A nanobody against the bacterial XisI protein

The target, XisI: MDKLESYRCCIQTLLEKYAQSKFLNNEAENQLFFDPIRNHYQLMRVGWKDLERIYYTVLHFDIKDGKIWLQHNATDVDVGQELMEMGVAQEDIVLGLHPAYKRPYTGYGIA

The starting nanobody, numbered sequentially along the chain rather than by an antibody scheme: QVQLVESGGGLVQPRGSLRLSCAASGFTSNIGLMSWYRQAPGKEREMVSTISRRGSLINYSDSVKGRFTISRDNAKNTVYLHMNSLKPEDTAVYYCNALSVYENPWGQGTQVTVSS

Predicted starting complex, target first:
Amino acid sequence: MDKLESYRCCIQTLLEKYAQSKFLNNEAENQLFFDPIRNHYQLMRVGWKDLERIYYTVLHFDIKDGKIWLQHNATDVDVGQELMEMGVAQEDIVLGLHPAYKRPYTGYGIA
Amino acid sequence: QVQLVESGGGLVQPRGSLRLSCAASGFTSNIGLMSWYRQAPGKEREMVSTISRRGSLINYSDSVKGRFTISRDNAKNTVYLHMNSLKPEDTAVYYCNALSVYENPWGQGTQVTVSS
């Protein structure tokens, strides 16, 4: 049937895991932004470390035309492999953080 | 033939507990994410909990966190939902879903009724 809902669950499950990370001194928090209508999914870190502003996107996924687009990844983890472990087809993962001409060399989908 | 079969539903008093099971069979590839959903009368179906194949990625809806626990036994291709501290608002048909590369079936559901 329609994989769209299952793919939404994969993304949300992955982002919830990364949102559980703890900061050493609790100066920052993880913020989840889920828009299942427009299929935008984001985890941000927001806060302060002394006088330094902590404000950045950790992970950003979109779903476009039945495929999961990784738009941003500030982690050192290959989150595409984690999605495949959850049953997402390799060709349904697009590394949107790379320009289109590089995507054929990633082993993931090319949109 | 790919199949998911839920069991363990029933009638229970508030603050009671139930254990749901969902047995998977007929899959041609490894089962990835397994999920529990529920649908109460007059409401949209909603996600309750999800678990990845290795159990390293688990999610719960806010309404069940701290009360429900998901687990799986890959040798039996079975996912469980341990429901504690049940409330009348947990009354629903509970559905199992499984995602693999080739199959994404739903179970037929098991009724959970928490009497007030």

All structures and outcomes here were computed, not measured in an assay.

The first candidate was L33I+N104P. The binder's Leu33, in CDR1, packed against the target's Cys9, Cys10 and Met86 and shared a backbone hydrogen bond with Met86, while its Asn104, in CDR3, hydrogen-bonded to the target's Ser6. Per the model, the pair probably lowered affinity a great deal. The nanobody could no longer be placed reliably. Proline cannot reproduce an asparagine's side-chain hydrogen bond, but the altered branching at 33 may also have mattered.

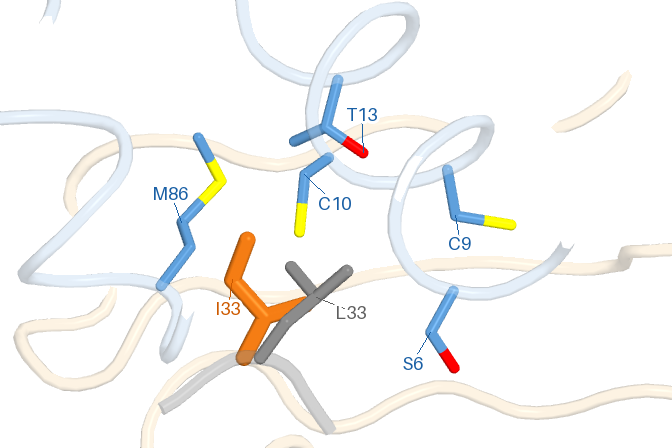
L33I laid onto the baseline pose near the target's Cys9, Cys10 and Met86, with the old side chain gray, the new one orange and target residues blue. Throughout, dashed lines are the polar contacts of just the one model drawn; the text follows the consensus of the predictions, so the two can differ.

L99F+S100N changed adjacent residues in CDR3. Leu99 rested on the target's Ser6, Tyr7 and Gly87, and Ser100 only grazed Gly87. Together the changes greatly weakened predicted binding, and no dependable pose emerged. The leucine may have occupied a space shaped too closely for an aromatic ring, although its effect could not be separated from that of S100N.

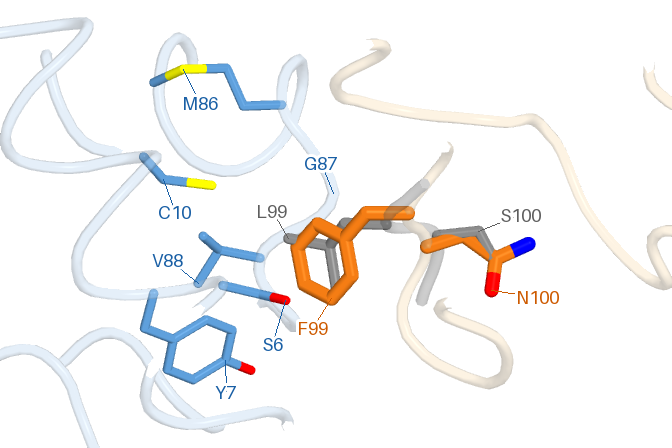
L99F+S100N beside the target's Ser6, Tyr7 and Gly87.

Next came G32K+S56N. Gly32, in CDR1, brushed the target's Glu85, Met86 and Gly87, whereas Ser56, in CDR2, made no lasting contact. From what the model said, the combination likely diminished binding severely, and the binder's position became uncertain. A glycine this near the target may leave no room for lysine, even with a glutamate close by, but neither change was tested alone.

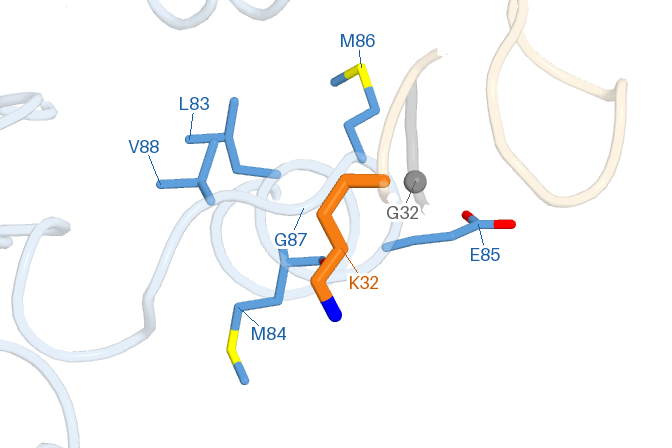
G32K laid onto the baseline pose near the target's Glu85, Met86 and Gly87.

L33F+L99F put aromatic rings in place of two leucines, Leu33 on the target's Cys9, Cys10 and Met86 and Leu99 on its Ser6, Tyr7 and Gly87. Judged against the baseline, this candidate's predicted hold was far looser, with no trustworthy pose. Both sites remained hydrophobic, so size or shape was the likelier problem, at one position or both.

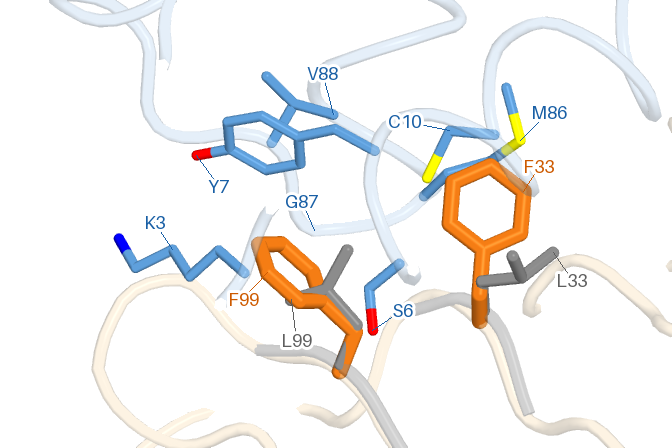
L33F+L99F laid onto the baseline pose near the target's Ser6, Tyr7, Cys10 and Met86.

In R54F+S100P, the CDR2 residue Arg54 lay against the target's Glu85 and formed a salt bridge with it, while Ser100 sat at the edge of Gly87. The computed verdict was a badly impaired binder, and the complex did not settle into a clear arrangement. Phenylalanine cannot form that salt bridge, but a proline at 100 could just as well have distorted CDR3 immediately after Leu99.

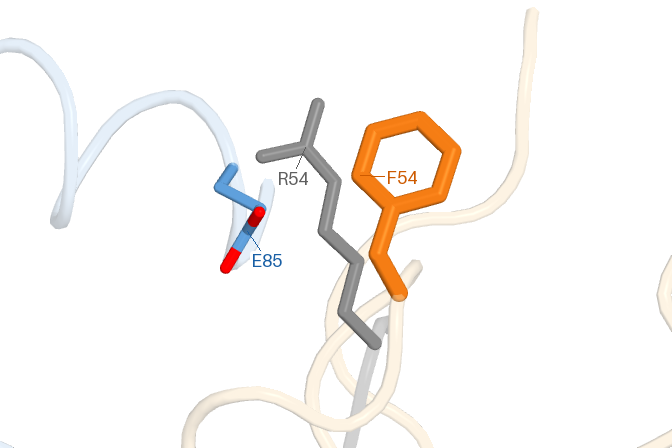
R54F next to the target's Glu85.

T50I was a single change in CDR2, where Thr50 hydrogen-bonded to the target's Thr13. All told, the variant was predicted to bind far more weakly, and it had no reliable pose. Isoleucine keeps threonine's branching but is larger and has no hydroxyl, so the position seemed to prefer something small or polar. Whether the bulk or the missing hydroxyl mattered more was unclear.

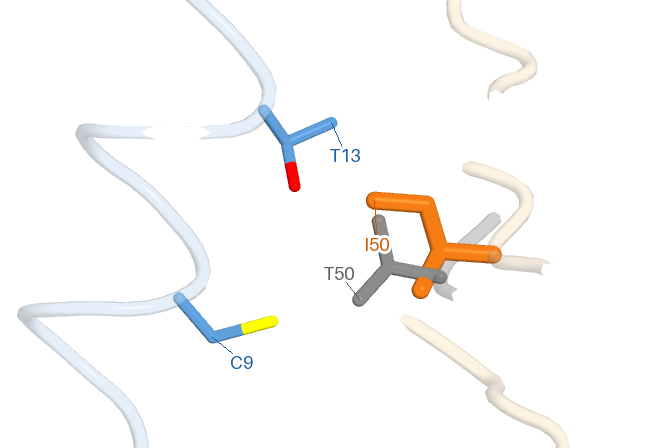
T50I beside the target's Cys9 and Thr13.

S52D altered another CDR2 residue, a serine that made only glancing contact with the target's Met86. Per the model, it probably reduced affinity sharply, leaving the binding mode undefined. So faint a contact hardly explained the result. Possibly a carboxylate was costly to bury beside the methionine, or the serine helped to shape its own loop.

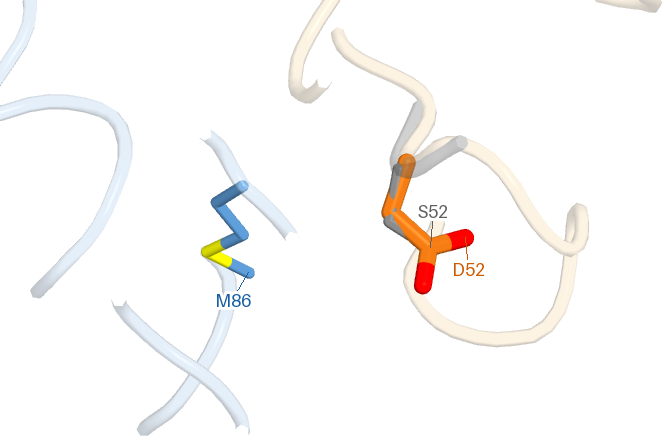
S52D near the target's Met86.

L33F+L99I returned to the two leucines, Leu33 against the target's Cys9, Cys10 and Met86 and Leu99 against its Ser6, Tyr7 and Gly87. The pair weakened modelled binding drastically and gave no credible pose. Using leucine's isomer at 99 in place of a ring was thus no remedy while Phe33 was present. That cast suspicion on the ring at 33 without clearing isoleucine at 99.

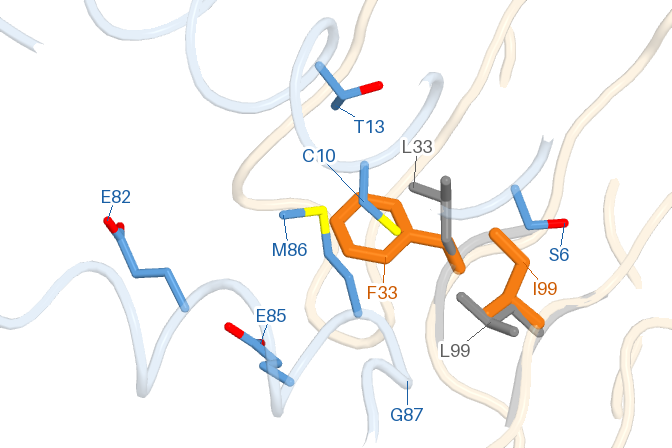
L33F+L99I laid onto the baseline pose near the target's Ser6, Cys10, Met86 and Gly87.

N104Y replaced only the CDR3 asparagine that hydrogen-bonded to the target's Ser6. From what the model said, it likely diminished binding. Tyr104 packed against the target's Lys3 and no longer bonded to Ser6, and the binder's Asn97 lost its own hydrogen bond to that serine. The two asparagines appeared to work as a polar pair, and new packing on the lysine apparently did not make up for disturbing them.

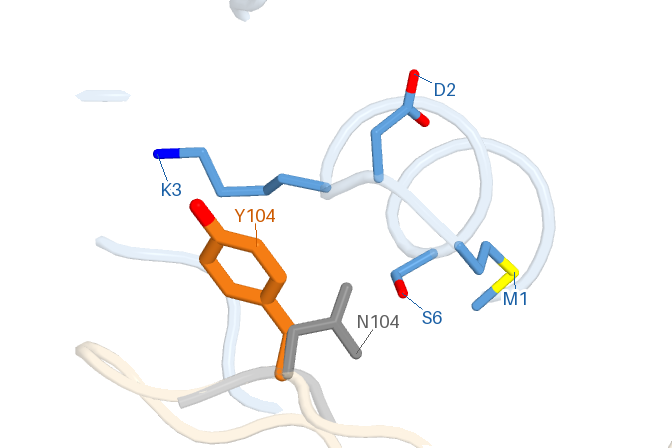
N104Y near the target's Lys3 and Ser6.

R54H+V101P changed the arginine salt-bridged to the target's Glu85 along with the CDR3 valine that leaned on its Ala89. Judged against the baseline, the predicted hold was firmer, and this candidate became the new baseline. His54 scarcely reached Glu85, while Pro101 packed on both Gly87 and Ala89. The salt bridge was therefore dispensable in this combination. Proline may have steadied CDR3 against the target's loop, though the credit could not be divided between the changes.

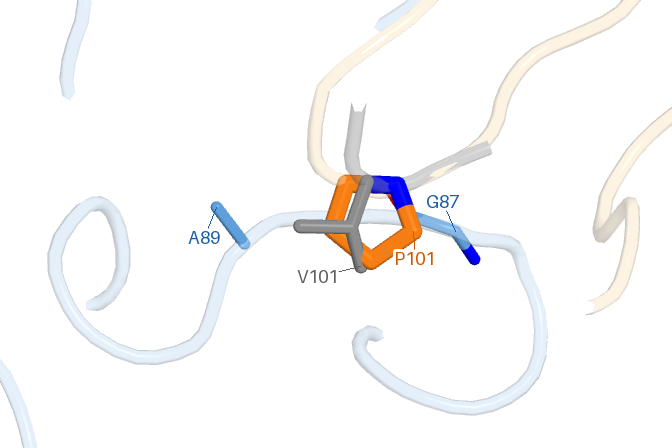
V101P beside the target's Gly87 and Ala89.

P101L then exchanged that proline, seated on the target's Gly87 and Ala89, for leucine. The model's verdict was a severely impaired binder with no well-defined pose, so the proline stayed. Since valine had also supported a complex here, the site probably suited a compact side chain. Leucine reaches farther than either and lacks proline's restraint on the backbone.

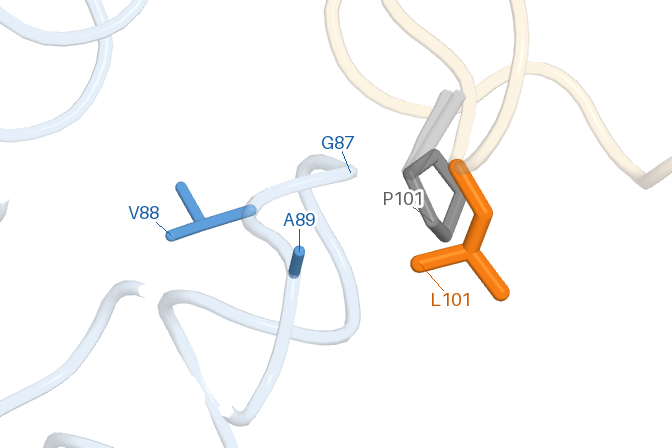
P101L beside the target's Gly87, Val88 and Ala89.

S100H+Y102A changed the residues on either side of Pro101. Ser100 just skimmed the target's Gly87, and Tyr102 had no consistent contact. All told, this candidate was expected to bind much more weakly. His100 grazed the target's Lys3 and Gly87, Ala102 grazed Lys3, and over in CDR2 the binder's Asn59 lost its packing on the target's Glu16. These small shifts did not account for so large a drop, although the distant loss hinted that the nanobody sat a little differently.

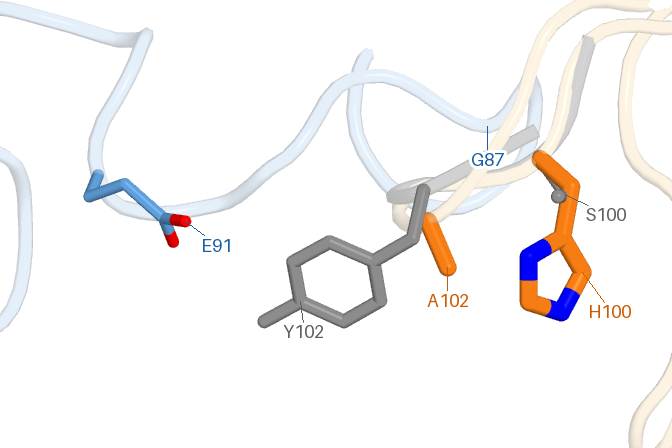
S100H+Y102A with the target's Gly87 and Glu91.

L99E introduced an acid where Leu99 lay on the target's Ser6, Tyr7 and Gly87. Per the model, it probably cut affinity heavily, and the nanobody found no convincing position. This time the loss belonged to position 99 alone. Burying a charge there was presumably expensive, and the earlier results with phenylalanine and isoleucine, though confounded, were consistent with a need for leucine's shape as well.

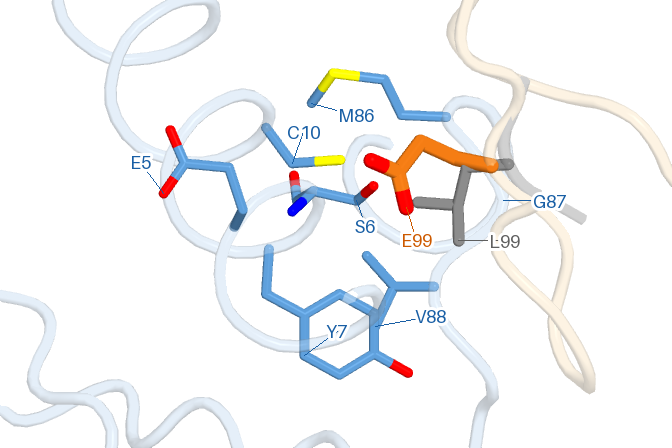
L99E laid onto the baseline pose near the target's Ser6, Tyr7 and Gly87.

L33F+N104K replaced the leucine on the target's Cys9, Cys10 and Met86 and the asparagine bonded to its Ser6. The pair weakened predicted binding by a wide margin, and the pose was unresolved. Every candidate carrying Phe33 had fared this way, though always with a second change. Here the lysine was also suspect, since it replaced a short hydrogen-bonding group and might have been repelled by the target's Lys3.

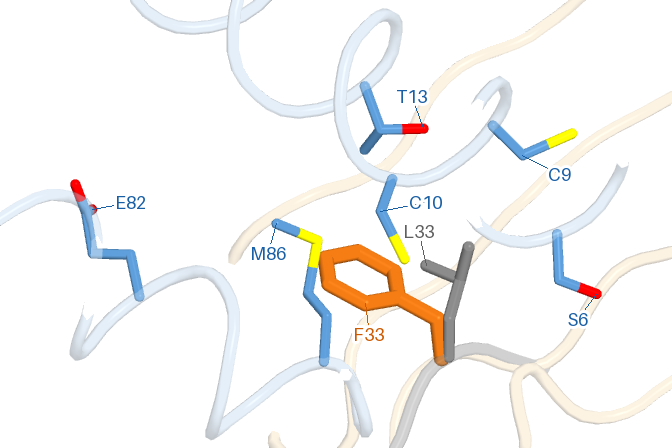
L33F laid onto the baseline pose near the target's Cys9, Cys10 and Met86.

Y102L changed only the CDR3 tyrosine, which had no persistent contact with the target. From what the model said, it likely had no real effect on binding, and it was not carried forward. Leu102 also stayed clear of the target. Elsewhere the binder's Asn104 gained packing on the target's Lys3, and its framework Trp106 on Glu5, with no evident benefit. Position 102 seemed to contribute little directly.

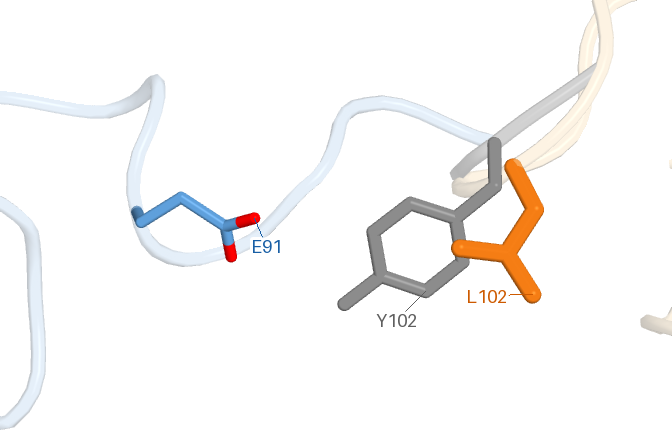
Y102L with the target's Glu91.

L33V shortened the CDR1 leucine that packed on the target's Cys9, Cys10 and Met86 and made a backbone hydrogen bond with Met86. Judged against the baseline, its modelled hold was firmer, and the change was kept. Val33 gave up Cys9 but retained Cys10, Met86 and the backbone bond. The binder's Thr50 now packed on the target's Thr13 instead of hydrogen-bonding to it, and Trp106 packed on the target's Glu5. A smaller side chain may have let the surfaces seat better, which would fit the poor showing of the candidates with isoleucine or phenylalanine here. The shift at Thr50 also suggested that T50I had suffered from more than a lost hydrogen bond.

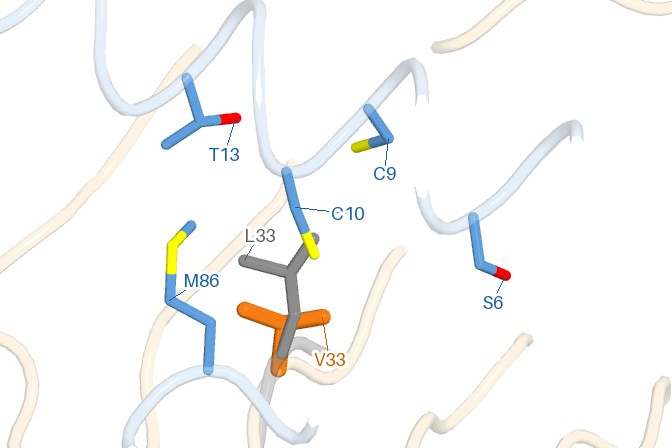
L33V beside the target's Cys9, Cys10 and Met86.

In L57M+Y102E, the CDR2 residue Leu57 packed on the target's Lys17 and Met86, and Tyr102, in the current baseline, lightly touched Lys3. The predicted verdict was an improved binder, and both changes were carried forward. Met57 kept Lys17 and Met86 and also reached the target's Leu14, while Glu102 made no regular contact. The longer, flexible methionine plausibly filled that hydrophobic patch better, but a longer-range electrostatic contribution from the glutamate could not be excluded.

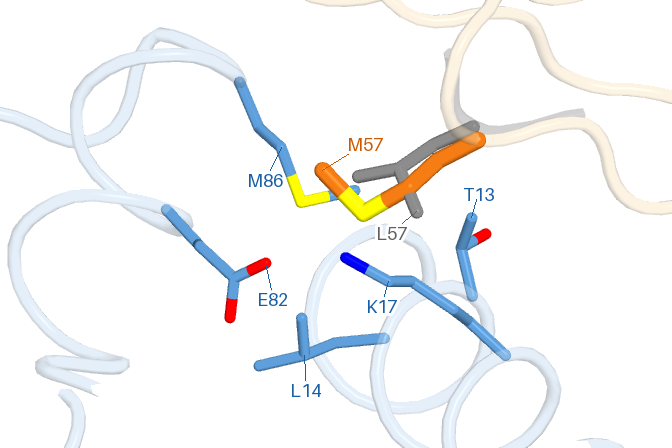
L57M beside the target's Leu14, Lys17 and Met86.

That candidate was the best overall. It carried L33V+R54H+L57M+V101P+Y102E and was predicted to bind far better than the starting nanobody, with a confidently modelled interface.

The final sequence: QVQLVESGGGLVQPRGSLRLSCAASGFTSNIGVMSWYRQAPGKEREMVSTISRHGSMINYSDSVKGRFTISRDNAKNTVYLHMNSLKPEDTAVYYCNALSPEENPWGQGTQVTVSS

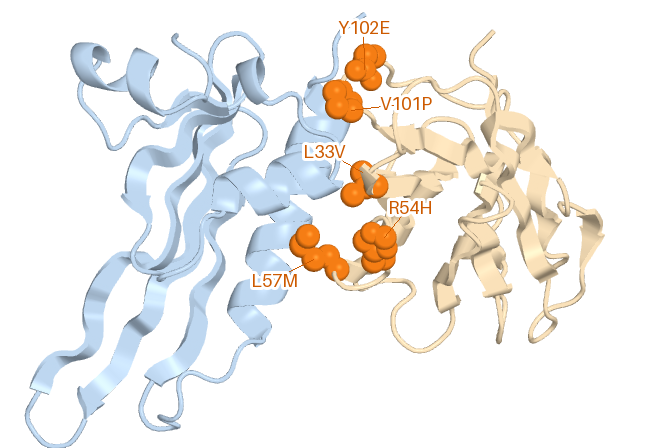
The final complex, with the target pale blue, the binder pale orange and the side chains that differ from the start shown as orange spheres.

For this target, the predictions favored closely fitting hydrophobic side chains around its Cys10 and its loop from Gly87 to Ala89. On the binder, that meant a small valine at 33 on Cys10 and Met86, with the backbone hydrogen bond to Met86 preserved, and leucine at 99 on Ser6, Tyr7 and Gly87. Proline suited 101, where it packed on Gly87 and Ala89 and its backbone hydrogen-bonded to the target's Lys3. Methionine at 57, spanning the target's Leu14, Lys17 and Met86, was part of the best combination.

Around these, the predictions favored keeping the binder's short polar residues: Asn97 and Asn104 bonded to the target's Ser6, Thr50 against Cys9 and Thr13, and Asn59 against Thr13 and Glu16. The framework also met the target's Glu5, through packing by Tyr37 and Trp106 and a salt bridge from Arg45, though none of the three was varied. Position 102 was tolerant, and the best design did without the salt bridge from 54 to the target's Glu85.

The clearest things to avoid, each computed as a single change, were an acid at 52 or 99, isoleucine at 50, leucine at 101 and tyrosine at 104. Rings at 33 or 99, lysine at 32 and replacements of Ser100 were disfavored too, but only ever appeared alongside other changes.